# Redesigning a minibinder for a peptidase M14 domain

The target is a peptidase M14 domain-containing protein from Eubacteriales.

Target sequence: MNRTGLPLPSVWKANIRGVDLNSNYPALWELQKRSEVEAGINSPAPRDYGGPRPLSEPESIALAEFTTNNDFSMVIAYHTQGRVIYYQFQNMAPPESLDYVRLFALASGYAYSENPEEASYAGYKDWFIQDFGRPGFTIEVGLGRNPIPIAQFNTIYNNNEEIMLMAPLLEPVGPMI

Starting binder: EEEEEEEKRALMEEIVELAEEIAEEMKEDDDSEIEDMEIFLSDDKVIVEVRNKKGQVFSFVFL

This is the structural model for those sequences.
Amino acid sequence: MNRTGLPLPSVWKANIRGVDLNSNYPALWELQKRSEVEAGINSPAPRDYGGPRPLSEPESIALAEFTTNNDFSMVIAYHTQGRVIYYQFQNMAPPESLDYVRLFALASGYAYSENPEEASYAGYKDWFIQDFGRPGFTIEVGLGRNPIPIAQFNTIYNNNEEIMLMAPLLEPVGPMI
Amino acid sequence: EEEEEEEKRALMEEIVELAEEIAEEMKEDDDSEIEDMEIFLSDDKVIVEVRNKKGQVFSFVFL
């Protein structure tokens, strides 16, 4: 049933309007739109639809405004599935991001990569890196929304706890111009 | 629909509990460089802000 029947929470990434929020930010959004159209996604969908325009969704507007108003030195966005950390957008990430992602990978046991295998644009961390020039990461944890065995829950807890404890110690320099 | 909302709420509660445990651990660490920690809960996400003693702010967004 859950594998093949109806759209399940673990398959549906979009908001209530069928917009994938992680394709809704103004970071080469037109390229993301072109890619989704080429993949046959032209309207609201469970995932990968970037909306009618950048920042078209209340959820993405709220996070963008929150981010702009708080002057973050670093952002870390947790998403589900993949056990991988993405740290780059269009070579705009500061040079220390590579050192940080290596530490995060060691702490979590996750892999790291510059970008997803397919061209990826318009994500929250993409926009943060582009507009603020500071370290931004997407961490894809491997756990879905299924009931969690105790051992699996403990593993996820340990992985994320270590990253949250270490990140503030990194003291990113940022543009000191 | 109601079941999906309850599952999302349960996950968000687990994330908040994790963040609170991390905050308590940071307060107990004498070598901590953490000045403050704040947790924000919204409709569809949990946001944890951590500020270090240099005033830099780190945002952890759980979606």

Nothing here is measured: every structure and outcome is a computational prediction.

## Round 1: E to L at position 21, I to E at position 22, F to Y at position 60

How do these swaps compare with the parent, the best design so far?

Prediction: They rank far worse, leaving no reliable pose. In the parent, helix residue E21 hydrogen-bonds to target Y157, while binder I22 and F60 flank target M164. Adding polar groups to that greasy patch may be costly.

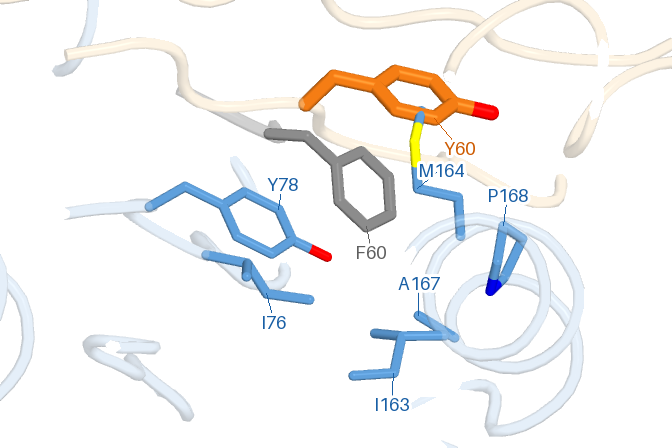
F to Y at position 60, overlaid on the parent's pose near target I76, Y78 and M164 (old side chain gray, new orange, target blue). Each close-up shows one of several predicted models, with close polar atoms joined by dashes; the text counts only contacts that most of the models share.

## Round 2: E to R at position 49

What does reversing a charge on the second strand do?

Prediction: Computed binding goes up, and this becomes the parent. Glutamate lay against target F66 and F72. Arginine keeps the F72 contact and hydrogen-bonds to target N70, probably helped by its longer reach.

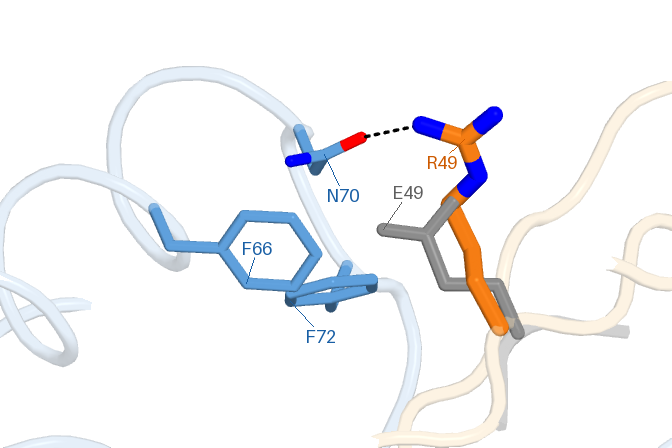
E to R at position 49, with target F66, N70 and F72.

## Round 3: I to N at position 15, R to N at position 49, L to F at position 63

How do two asparagines and a terminal ring fare?

Prediction: Predicted binding is essentially unchanged, so the parent stays. In a shifted pose, binder N15 finds target I150 and F153, and binder F63 adds target L63, A77 and Y124. Losing the hydrogen bond to target N70 may offset these gains.

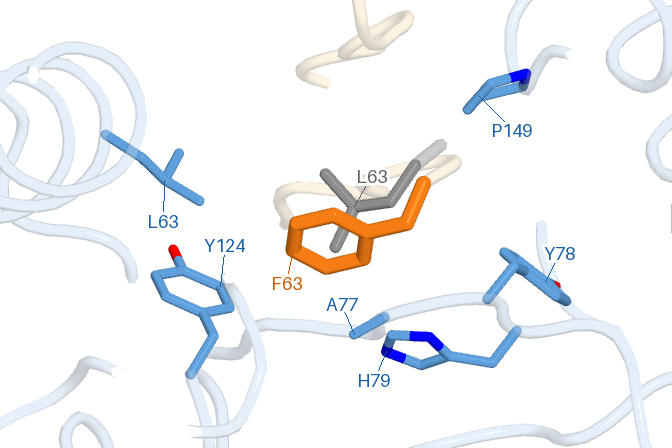
L to F at position 63, with target A77, H79 and Y124.

## Round 4: E to Q at position 4, F to S at position 40, I to L at position 47

What follows from altering the helix's start and two strands?

Prediction: The calculation disfavors the set. Binder Q4 picks up target L8, and binder L47 still meets target F66. Serine 40 loses its hold on F66, plausibly because it is too small and polar.

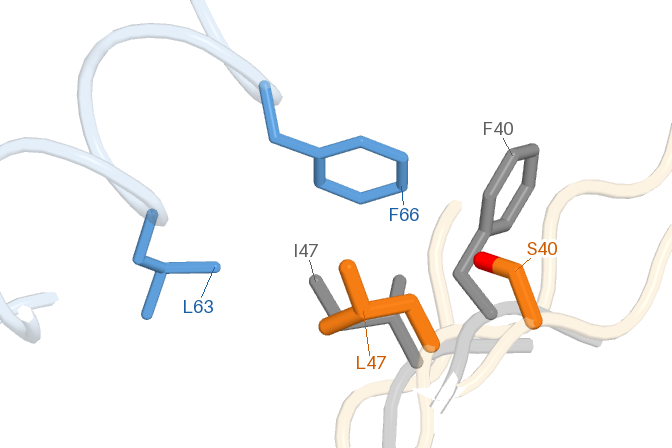
I to L at position 47 and F to S at position 40, with target L63 and F66.

## Round 5: I to M at position 22, K to L at position 54, F to V at position 60

What happens with three nonpolar replacements?

Prediction: Computed binding drops sharply, and the pose becomes uncertain. Leucine cannot form binder K54's salt bridge to target E171. Valine probably underfills the space binder F60 occupied, and methionine may fit target M164 and L165 differently.

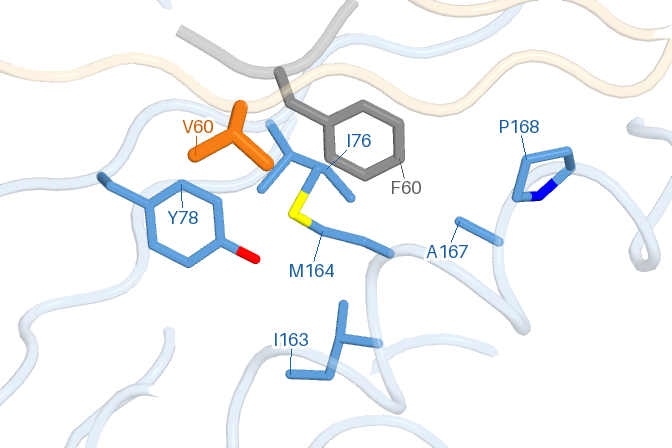
F to V at position 60, overlaid on the parent's pose near target I76, Y78 and M164.

## Round 6: E to I at position 14, V to L at position 57, L to N at position 63

How does this mix of helix, strand and tail swaps rank?

Prediction: It ranks far better and is carried forward. The pose shifts, and binder I14 spreads from target F153 onto I156 and Y157, a surface that should suit hydrocarbon better than charge. Binder L57 adds target N70, while binder N63 only grazes the target. No swap can be credited separately.

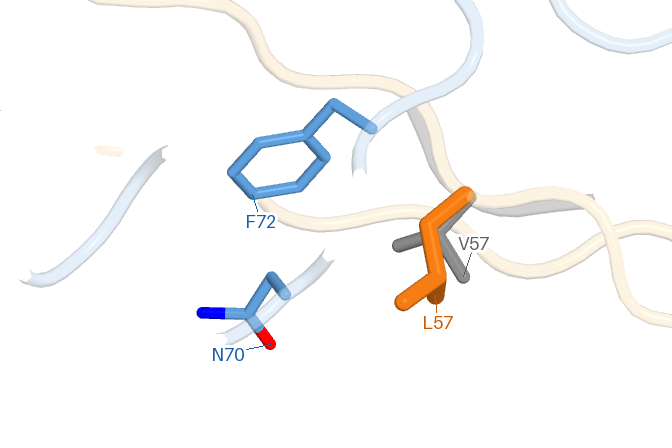
V to L at position 57, with target N70 and F72.

## Round 7: A to S at position 10, A to L at position 19, K to G at position 54

What comes of changing two helix alanines and a loop lysine?

Prediction: Predicted binding is reduced, and the pose moves. Binder L19 settles against target M164, but serine 10 leaves target F153 and glycine 54 forfeits the salt bridge to target E171. Those losses may outweigh the added packing.

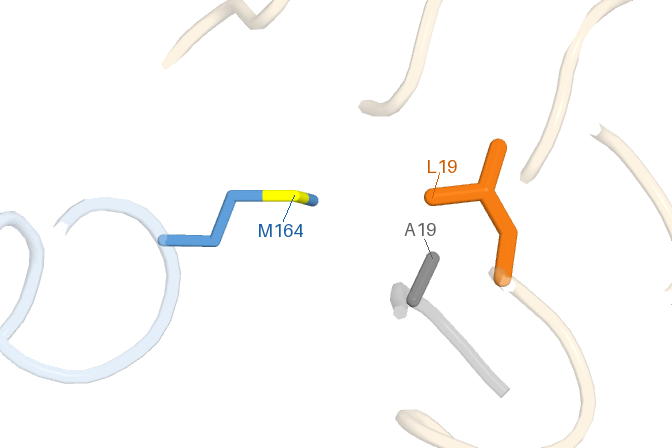
A to L at position 19, with target M164.

## Round 8: L to E at position 18

What is the effect of an acid midway along the helix?

Prediction: It is computed to be strongly unfavorable. Leucine rested against target Y157, N160, E161 and M164, and glutamate retains only Y157. Lost hydrophobic packing and repulsion from E161 are likely causes.

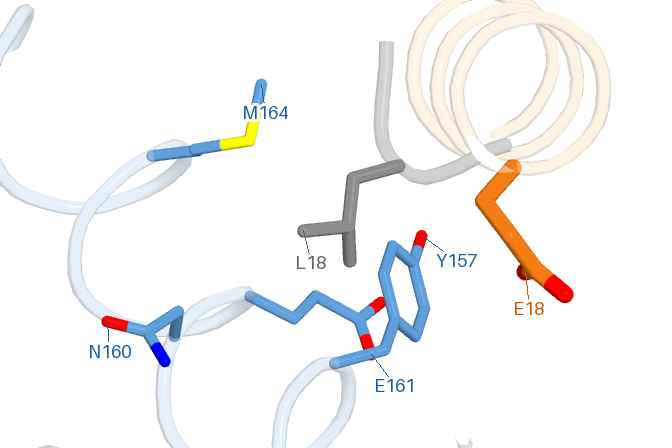
L to E at position 18, with target Y157, N160, E161 and M164.

## Round 9: A to K at position 10

How does a long, charged side chain do here?

Prediction: The design ranks worse. Alanine touched target F153, whereas lysine finds no lasting partner, and binder I14 loses target I156. A small nonpolar residue seems to seat the helix better.

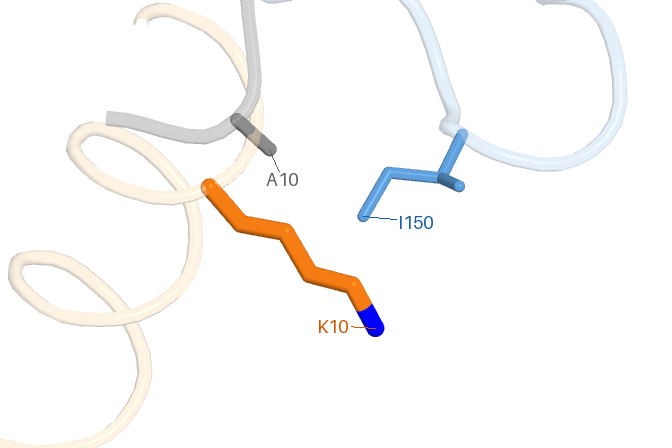
A to K at position 10 near target I150, with the old binder overlaid on the new pose.

## Round 10: E to N at position 17, R to F at position 49, S to Y at position 59

What do two strand aromatics and a helix amide bring?

Prediction: Computed binding falls steeply, with no dependable pose. Binder E17 had leaned on target Y157, and phenylalanine cannot replace binder R49's hydrogen bond. Tyrosine may crowd target F72 and V75, where binder S59 pairs with the target's strand.

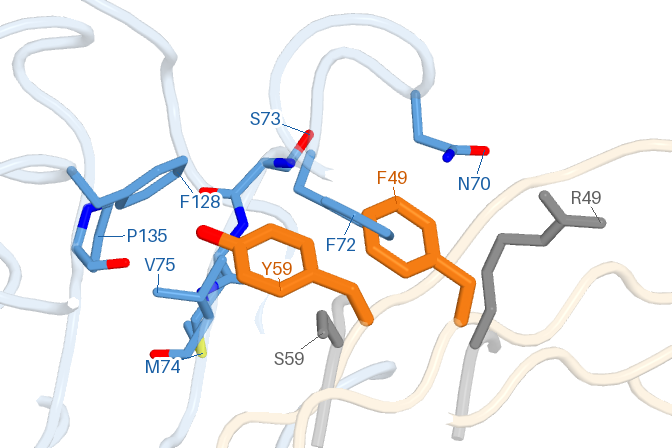
S to Y at position 59 and R to F at position 49, overlaid on the parent's pose near target N70, F72 and V75.

## Round 11: E to K at position 4, E to D at position 7, S to D at position 59

What does rearranging charges do?

Prediction: The variant is heavily disfavored and docks differently. Binder position 4 loses target W12, position 7 loses P147 and I148, and position 59 loses its backbone bonds to M74 and I76. Burying aspartate at that strand junction is probably costly.

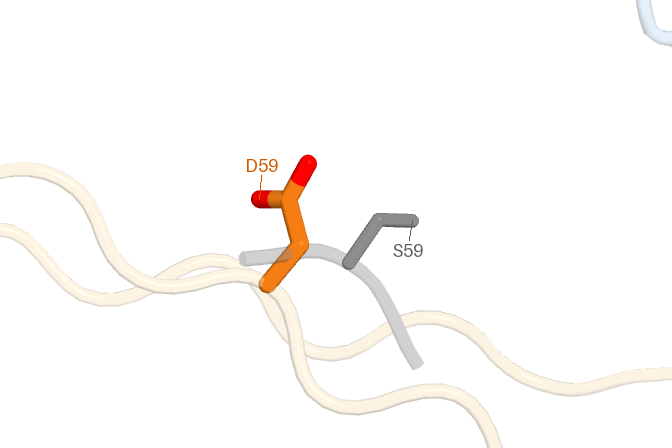
S to D at position 59, with the old binder overlaid on the new pose and no target residue close enough to draw.

## Round 12: E to G at position 3, E to I at position 25, R to Y at position 49

How does replacing three charged residues turn out?

Prediction: Predicted binding is greatly reduced, and no pose is trustworthy. Binder E3 and E25 had little target contact. Removing the arginine that bonds to target N70 is one suspect, and glycine may also loosen the helix.

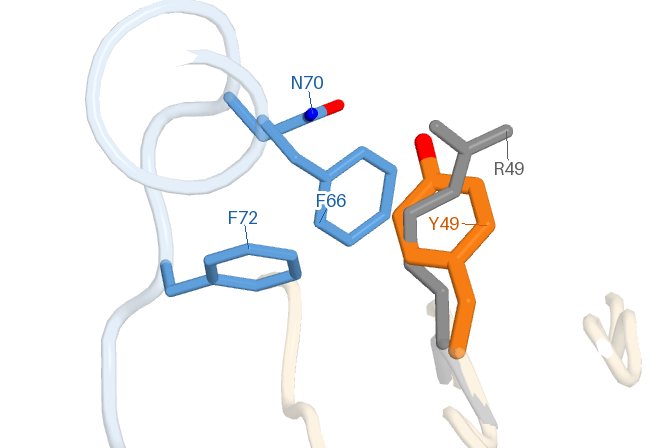
R to Y at position 49, with target F66, N70 and F72.

## Round 13: L to E at position 18, E to D at position 21, Q to E at position 56

What is the outcome with three acidic replacements?

Prediction: They rank much worse and yield no convincing pose. Glutamate 18 was already unfavorable alone. Aspartate 21 may fall short of target Y157, and glutamate 56 would put a like charge beside target E171.

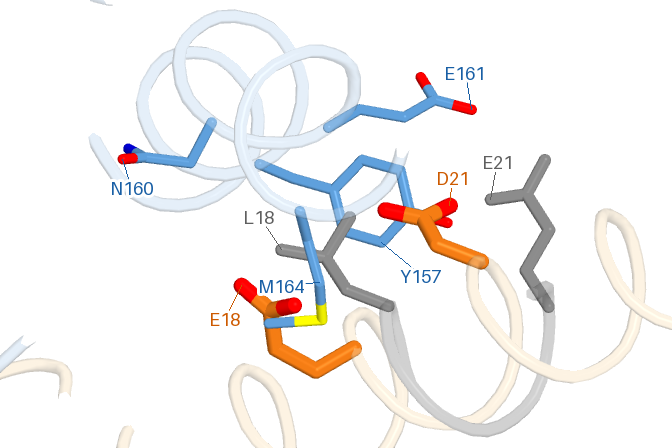
L to E at position 18 and E to D at position 21, overlaid on the parent's pose near target Y157 and E161.

## Round 14: E to S at position 2, A to K at position 23, S to A at position 59

How do two outlying swaps and one on the third strand fare?

Prediction: The calculation favors them, making this the new parent. Binder positions 2 and 23 stay clear of the target. Alanine 59 keeps serine's contacts and may better suit nonpolar target F72 and V75, though its contribution is not isolated.

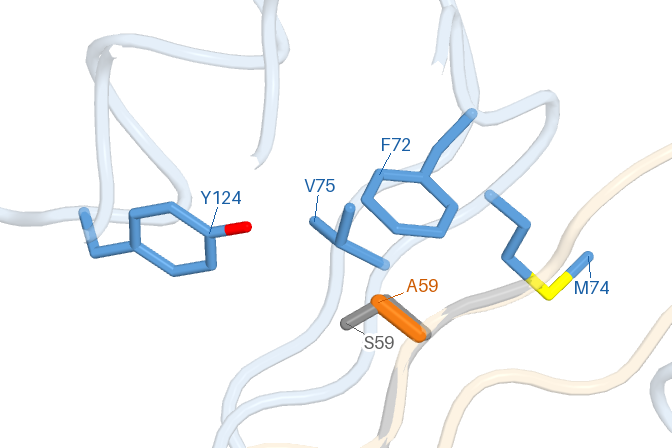
S to A at position 59, with target F72, M74 and V75.

## Round 15: E to R at position 4, E to A at position 33, N to H at position 63

What results from swaps at both ends and in a loop?

Prediction: Computed binding goes down sharply. Binder A33 adds target P168 and binder H63 meets target H79, but arginine 4 loses target V11. Binder L11 also parts from target H79, T80 and V141, which may matter more.

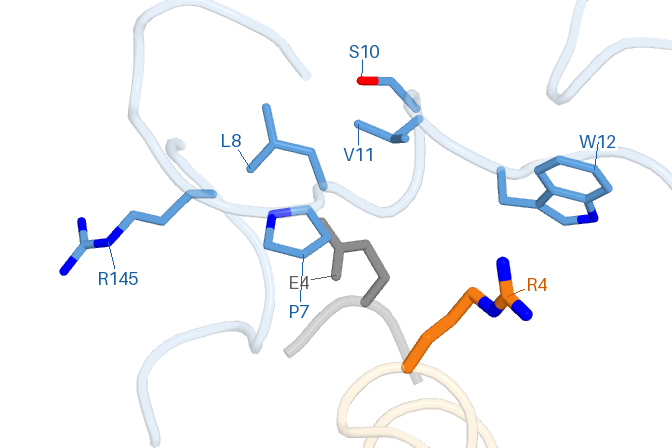
E to R at position 4, with target V11, W12 and R145.

## Round 16: E to Y at position 3, F to L at position 40, F to M at position 62

What happens when one ring is added and two are removed?

Prediction: The ranking is about level, and the parent is retained. Binder Y3 trades a salt bridge with target R145 for hydrogen bonds to the backbone of target G144 and R145. Binder L40 still covers target F66, while binder M62 only brushes target Y78.

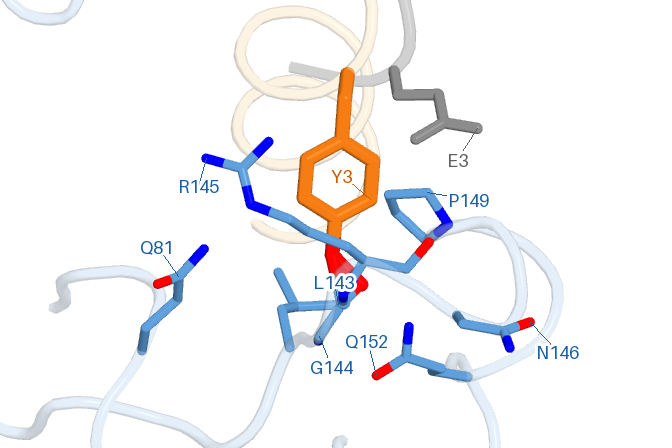
E to Y at position 3, with target G144, R145 and P149.

## Round 17: E to K at position 13

What does a charge reversal on the helix do?

Prediction: Predicted binding hardly changes, so the swap is not kept. Lysine lies against target F153, which glutamate only skimmed. Charge seems unimportant at this interface edge.

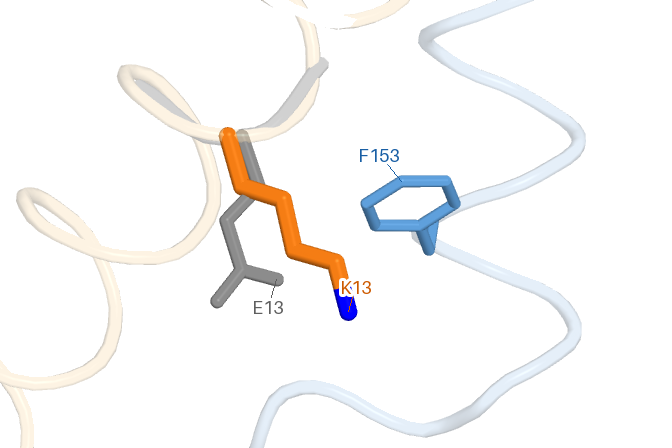
E to K at position 13, with target F153.

## What the target wants

The best design combines the swaps from rounds 2, 6 and 14, and ranks far better than the start.

Final binder: ESEEEEEKRALMEIIVELAEEIKEEMKEDDDSEIEDMEIFLSDDKVIVRVRNKKGQLFAFVFN

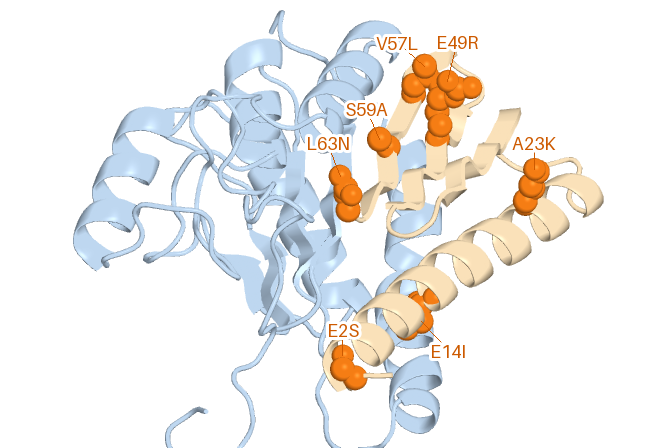
The final complex, with the target pale blue, the binder pale orange and side chains differing from the start as orange spheres.

The predictions favor a hydrophobic helix face, with binder L11, I14, L18 and I22 covering target Y78, F153, Y157 and M164. They also favor backbone pairing of binder residues 57 to 61 with the target's strand, with a small side chain at 59 and phenylalanines at 58 and 60. Nonpolar binder residues 40 and 47 cover target F66. At the rim, binder R49 bonds to target N70, and binder K54 pairs with target E171.

Single swaps argue against glutamate at binder position 18 and lysine at 10. Less certainly, because other swaps came with them, the calculations disfavor bulk or charge at 59, serine at 40, and replacing binder F60 or K54.